A minibinder against Corynebacterium group 2 hemoglobin glbO

The surface our binder covers on glbO, a group 2 hemoglobin from Corynebacterium, is built from helices rich in aromatic residues, leucines and methionines, along with neighbouring loops and several arginines. The binder has 68 residues and four helices.

Target sequence: MTTSQTLFDSVGGEDVFNRIVHGFYTRMRSDDLIGPMYPSDDWEGAEDRLRMFLVQYWGGPRSYSEQRGHPRLRMRHMPFSIGEAERDRWLEIMSASLADISDEELPRPQREAMWNHMVQVADMLINRFDAQ

Starting binder: SEMEREFARRLTPEQMFRFFDPDNPGGREELRAFIREFLRENGYPEEAVDRLYSLAEFMYEMFYAPMR

Backbone model:
Amino acid sequence: MTTSQTLFDSVGGEDVFNRIVHGFYTRMRSDDLIGPMYPSDDWEGAEDRLRMFLVQYWGGPRSYSEQRGHPRLRMRHMPFSIGEAERDRWLEIMSASLADISDEELPRPQREAMWNHMVQVADMLINRFDAQ
Amino acid sequence: SEMEREFARRLTPEQMFRFFDPDNPGGREELRAFIREFLRENGYPEEAVDRLYSLAEFMYEMFYAPMR
Repeated sequence: MTTSQTLFDSVGGEDVFNRIVHGFYTRMRSDDLIGPMYPSDDWEGAEDRLRMFLVQYWGGPRSYSEQRGHPRLRMRHMPFSIGEAERDRWLEIMSASLADISDEELPRPQREAMWNHMVQVADMLINRFDAQ
Repeated sequence: SEMEREFARRLTPEQMFRFFDPDNPGGREELRAFIREFLRENGYPEEAVDRLYSLAEFMYEMFYAPMR
């Protein structure tokens, strides 16, 4: 019988999430398509927020909900043209980050659950038609 | 689901930044109101509010937050 109730507990806590998010942002920063789309002066803050969010989303501590915003000024404008190429590269980058984690640390069921959800969300983003 | 795809098409990047703006403390309630209006206008059950809210939050943190 399984005693784990959350994906967070099933992978032994936050370390797997820290490594996934770090690998993801490291690749995003250096990617020739995705990197230029994101301002580089707030990468550390963005990584920290995503890490806390994913930890909470999959059943870990509620640090994300307890935060009250960012210490940096934000750009409130982003391009409307996120298309299939950007979605595909985003998923490629996430796939590479997940592949850095051994199956011993991130078992196949949990790995597939995370991946499938990220694909679903990415597909929903691309289904947005930009009305000119 | 089709509901989720339709909802995602209704959200603009400007709305996502406004709803989740830490300097806009009412933004998350604005998002919930936007979701309720969407559900009502399209005939979806009001019980889906939390599901669409969680979707918007995930989209924001994964795709829009790094752009700030």

All structures and binding effects here come from computation, not measurement. Every mutation is in the binder, and each mutant is made from and compared with the incumbent, the best design so far.

1. The binder's loop residue Pro22 rests on target Arg74. In helix 4, Glu61 forms a salt bridge with target Arg49 and contacts Phe53 and Tyr64, while Ala65 grazes Arg49. True or false: P22L, E61M and A65E together weaken binding? False: predicted binding strengthens, and this becomes the incumbent. Leu22 meets target Gly69 and His70, Met61 lies against target Arg49, Leu50, Phe53 and Tyr64, and Glu65 takes over the salt bridge. Moving the charge off a greasy patch may help, though the mutations are not separated here.

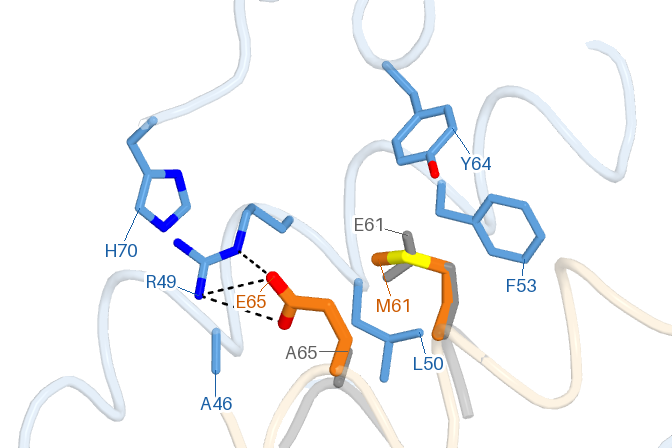
E61M and A65E, with old side chains gray, new ones orange, and target residues including Arg49, Leu50 and Phe53 blue. In every panel, a dashed line is a polar contact in that particular model; a bond that most other predictions lack is treated as absent in the text.

2. Glu4, in binder helix 1, hydrogen-bonds to target Gln120, and Met62, in helix 4, sits among target Phe24, Leu50, Trp90 and Met118. Would E4F with M62F count as affinity maturation? Yes, predicted affinity rises, and both are carried forward. Phe4 leans on Gln120, while Phe62 adds target Leu54 and Met94. Fuller hydrophobic packing is plausible, but either mutation could be responsible.

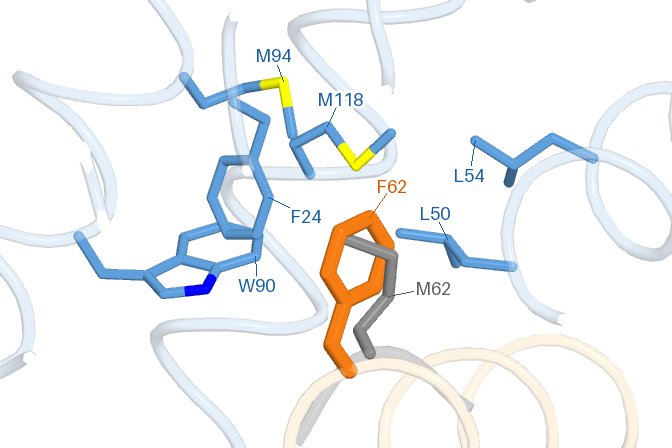
M62F among target Phe24, Leu50, Leu54, Trp90 and Met94.

3. The backbone of binder loop residue Leu11 hydrogen-bonds to target Arg128, while Arg28, in binder helix 3, has no lasting partner. How do L11F and R28F alter recognition? Predicted recognition worsens. Neither phenylalanine settles on the target and the hydrogen bond disappears, so the rings perhaps add greasy surface for no return.

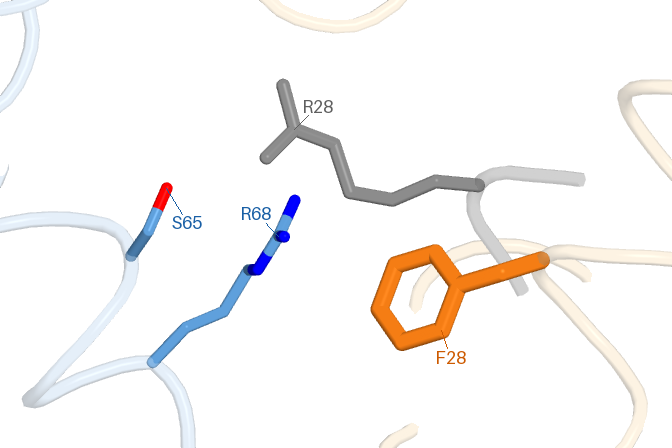
R28F with target Ser65 and Arg68.

4. The binder's Phe62 occupies its hydrophobic pocket, and neighbouring Phe63 touches target Tyr38, Ile82, Trp90 and Leu125. Is F62W with F63Y harmful or helpful? Harmful, the prediction says. Trp62 loses target Phe24, and Tyr63 loses Tyr38 and Trp90. Extra bulk or polarity may fit poorly here.

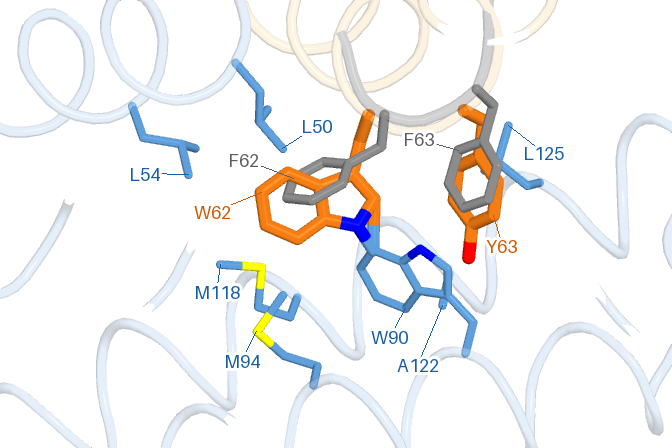
F62W and F63Y near target Leu50, Trp90 and Leu125.

5. In binder helix 4, Glu57 lies on target Phe53 and Phe62 fills the pocket, while the terminal Arg68 sits near like-charged target Arg49. Is the E57D, F62L, R68H mutant a poorer binder than the incumbent? Yes, it is predicted to be far poorer. Asp57 keeps Phe53, Leu62 retains only target Leu50 and Trp90, and His68 finds target Met75. Any of the three shorter side chains could be to blame.

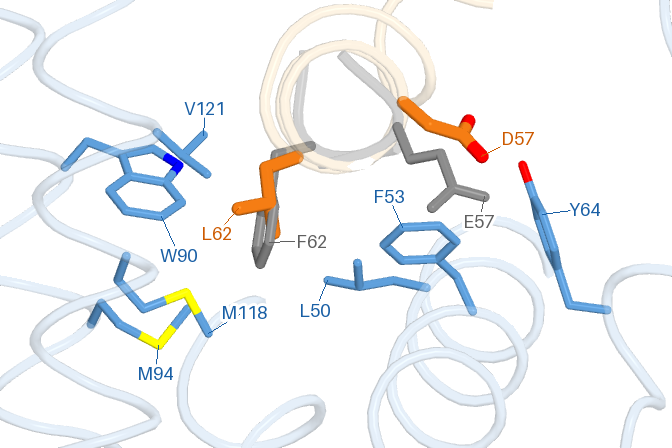
F62L and E57D with target Leu50, Phe53 and Trp90.

6. Return to the binder's Phe62, whose target partners include Trp90, Met94 and Met118. True or false: F62L alone weakens binding? False; predicted binding barely shifts, and the incumbent stays. Leu62 touches just target Phe24 and Leu50, while binder Asp23 gains a salt bridge to target Arg72. The ring seems dispensable, which turns suspicion on the previous mutant's other changes.

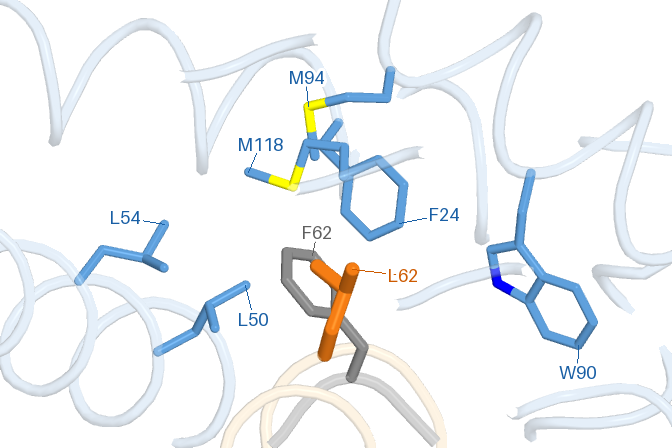
F62L amid target Phe24, Leu50 and Trp90.

7. In the binder, Leu11 hydrogen-bonds to target Arg128, its loop neighbour Thr12 brushes that arginine, and Phe63 rests against target Tyr38 and Trp90. Would L11I, T12V and F63Y mature affinity? No, they sharply erode predicted affinity. Ile11 loses its hold, Val12 meets target Leu125, and Tyr63 gives up packing against both rings, though its backbone bonds to Tyr38. Both mutants carrying F63Y suffer, hinting that its hydroxyl is unwelcome.

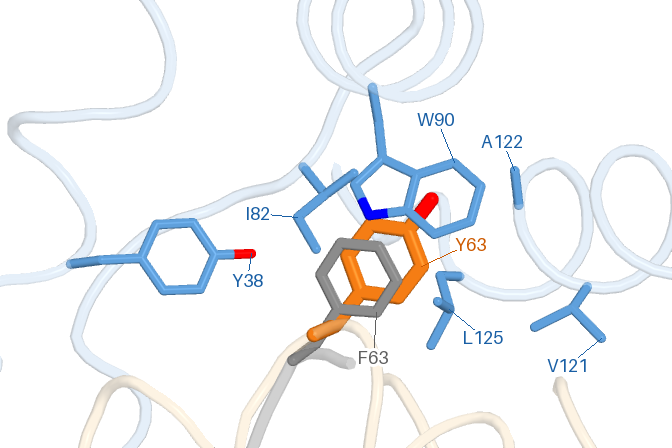
F63Y beside target Tyr38, Ile82, Trp90 and Leu125.

8. Phe58, in binder helix 4, nestles among target Phe53, Leu54, Tyr57, Trp58, His117, Met118 and Val121, and the binder's Tyr64 hydrogen-bonds to target Arg128. How do F58L and Y64K alter recognition? It is predicted to worsen greatly. No reliable bound arrangement emerges, so we can only suspect the loss of an aromatic anchor, or repulsion between lysine and Arg128.

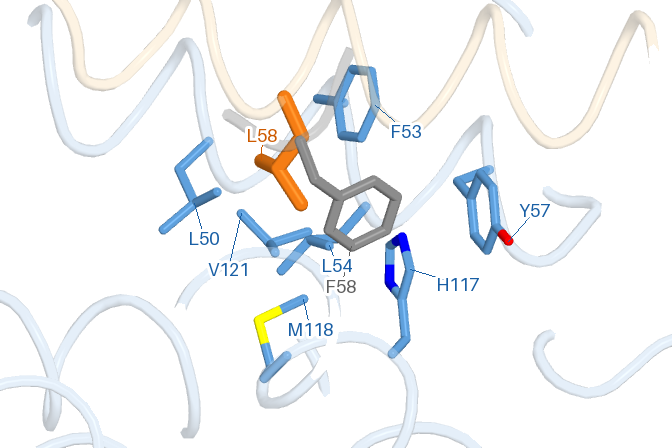
F58L with target Phe53, Tyr57, His117 and Val121.

9. The binder's Glu57 lies against target Phe53. Is E57D alone, which removes one methylene, harmful or helpful? Very harmful, by the computation. Asp57 still touches Phe53, and binder Phe17 loses target Met75, but the contacts hardly explain so large a drop. Aspartate's poor helix propensity may contribute.

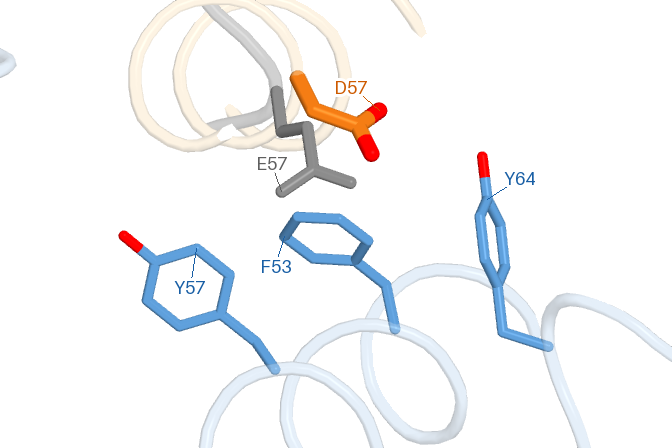
E57D near target Phe53, Tyr57 and Tyr64.

10. Arg5, in binder helix 1, skims target Asn127, while Leu11 bonds to target Arg128 and binder Arg68 lies near target Arg49. Is the R5K, L11I, R68K mutant a poorer binder? No, it is predicted to be about equivalent, and is not kept. Lys5 rests on Asn127, and Lys68 adds target Leu73 while staying near Arg49. Ile11 loses the backbone bond, which appears nonessential.

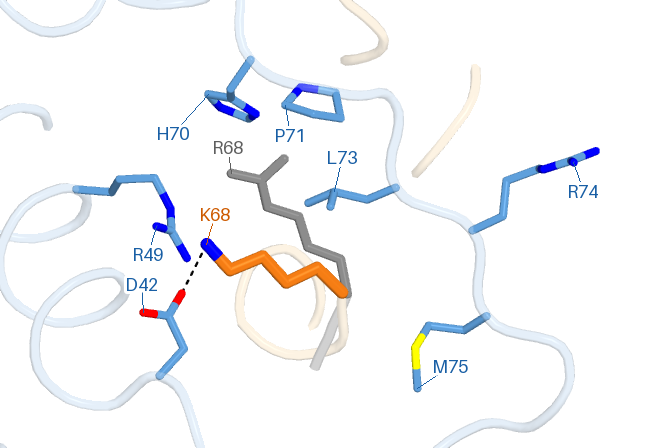
R68K with target Arg49, Leu73 and Arg74.

11. Ala8, in binder helix 1, touches target Met124, Glu57 touches target Phe53, and Phe58 fills its aromatic cleft. True or false: A8W, E57Y and F58M weaken binding? True, predicted binding weakens. The binder's Trp8 and Tyr57 keep those partners, but Met58 loses target Trp58, His117 and Met118. A flexible chain may be a poor substitute for a broad ring.

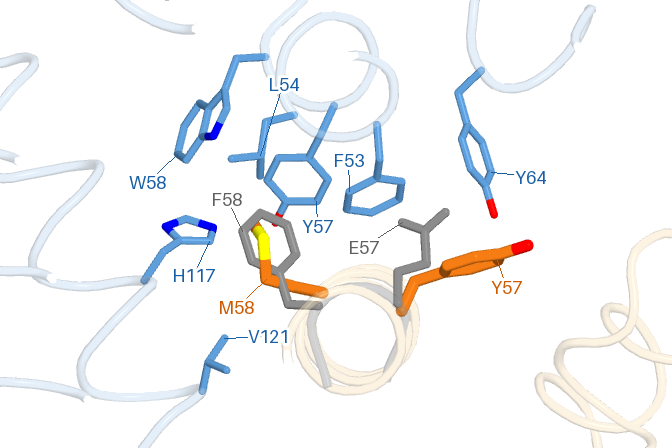
F58M and E57Y near target Phe53, Tyr57 and Trp58.

12. Further along helix 4 from the cleft-filling Phe58, the binder's Pro66 rests on target Tyr38. Would F58I with P66E mature affinity? No, predicted affinity falls steeply, and the binder cannot be placed with confidence. Branched isoleucine may fill the cleft badly, or glutamate may spoil the packing on Tyr38.

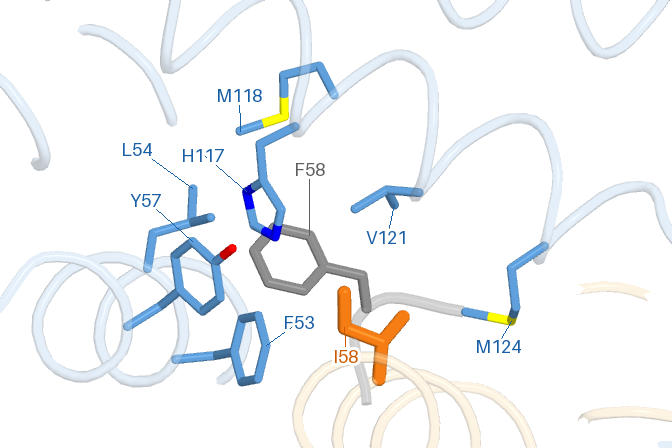
F58I with target Phe53, Leu54, Tyr57 and Val121.

13. The binder's Glu65 forms a salt bridge with target Arg49. How does the reversion E65A alter recognition? Modelled recognition worsens. Ala65 merely grazes target Leu73 and the bridge is gone. Since this mutation stands alone, we can reasonably infer that the charge pair contributes.

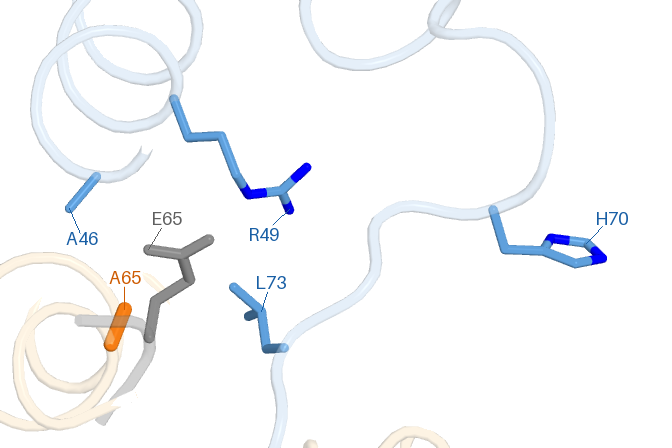
E65A beside target Arg49 and Leu73.

14. The binder's small Ala8 sits against target Met124. Is A8M harmful or helpful? Neither, as far as the prediction goes, so alanine stays. Met8 keeps Met124 and also reaches target Arg128, suggesting there is room here but little reward for filling it.

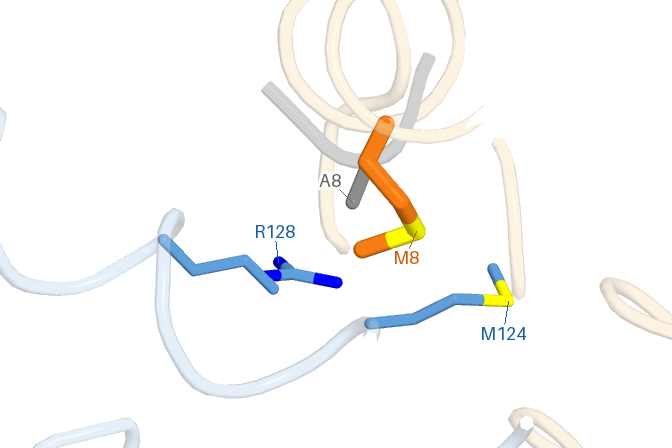
A8M with target Met124 and Arg128.

15. In the binder, Arg5 lightly touches target Asn127, Glu14 in helix 2 has no regular partner, and Phe58 occupies the cleft. Is the R5E, E14K, F58L mutant a poorer binder? Yes, a poorer one in prediction. Glu5 meets Asn127, Lys14 stays free, and Leu58 retains only target Phe53, Tyr57 and Val121. An underfilled cleft is the likeliest cause, though the charge reversals could matter.

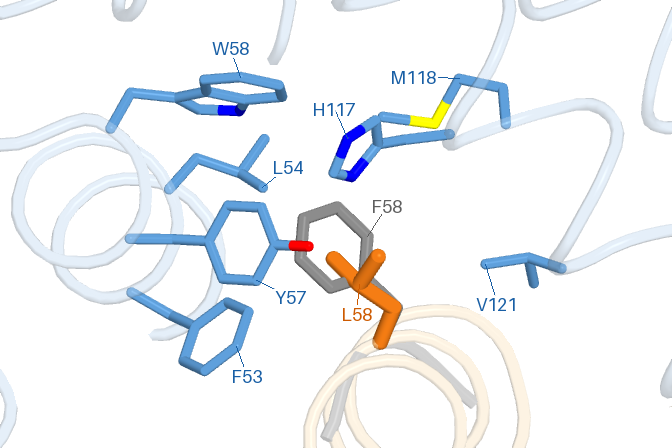
F58L among target Phe53, Tyr57, Trp58 and Val121.

16. Consider again the binder's Glu57, lying on target Phe53. True or false: E57Q weakens binding? False: predicted binding strengthens, giving a new incumbent. Gln57 keeps Phe53, while binder Phe4, Phe17 and Leu22 gain target Met124, Leu73 and Tyr64, respectively, and Phe62 loses target Leu54. Glutamine keeps the reach that aspartate lacks and drops the charge, which probably suits an aromatic neighbour.

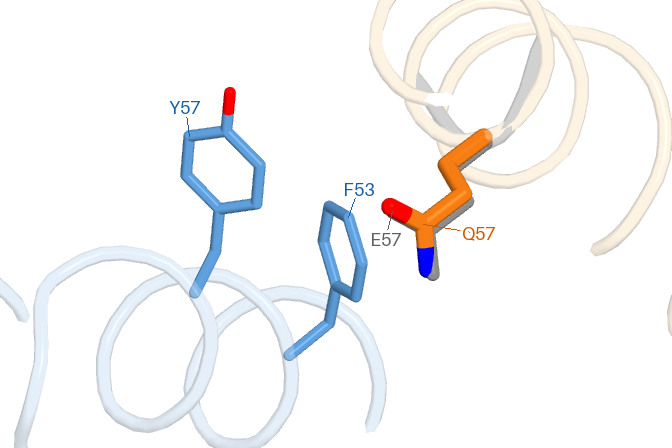
E57Q beside target Phe53 and Tyr57.

17. Asp23, in a binder loop, just reaches target His70. Would D23T mature affinity? No, it erodes predicted affinity. Thr23 settles against target Gly69 and His70, but binder Leu22 loses His70 and Phe17 loses target Leu73. The local gain may come at its neighbours' expense.

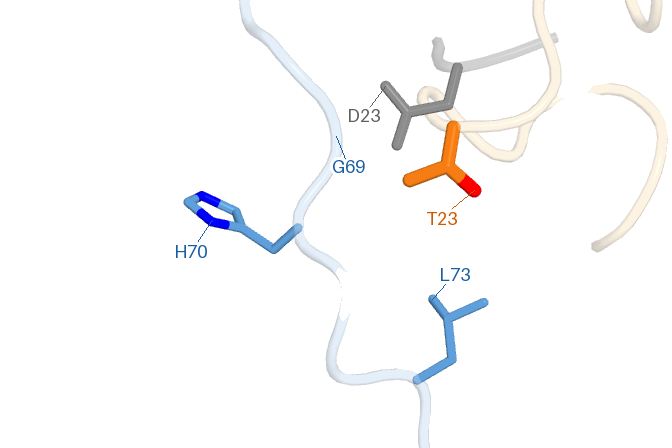
D23T near target Gly69, His70 and Leu73.

The best design is mutant 16, carrying E4F, P22L, E57Q, E61M, M62F and A65E, and it is predicted to bind far better than the start.

Final binder: SEMFREFARRLTPEQMFRFFDLDNPGGREELRAFIREFLRENGYPEEAVDRLYSLAQFMYMFFYEPMR

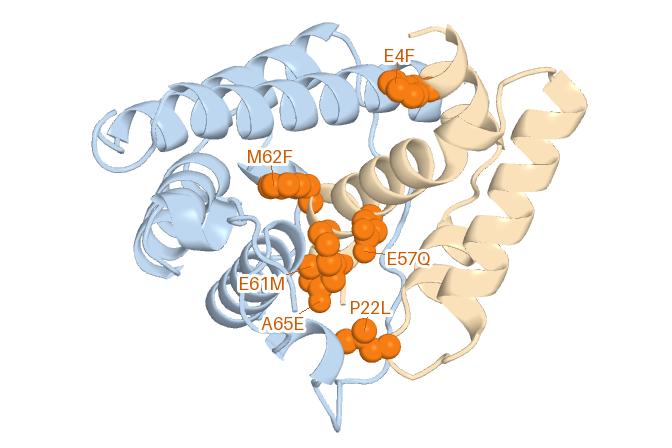
The final complex, with the target pale blue, the binder pale orange, and side chains that differ from the start as orange spheres.

So what does this target want? The predictions favor an interface carried by binder helix 4. They favor phenylalanine at 58 and probably 63, although neither was changed alone, and a hydrophobic residue at 62, where leucine does about as well as phenylalanine. Single mutations support neutral glutamine at 57, against target Phe53, and glutamate at 65, opposite target Arg49. The binder's Met61, Phe4 and Leu22 add nonpolar packing whose separate worth is unknown.

The predictions argue against aspartate at binder position 57, alanine at 65 and threonine at 23. With less certainty, they also discourage removing the ring at 58 or putting larger, more polar rings at 62 and 63.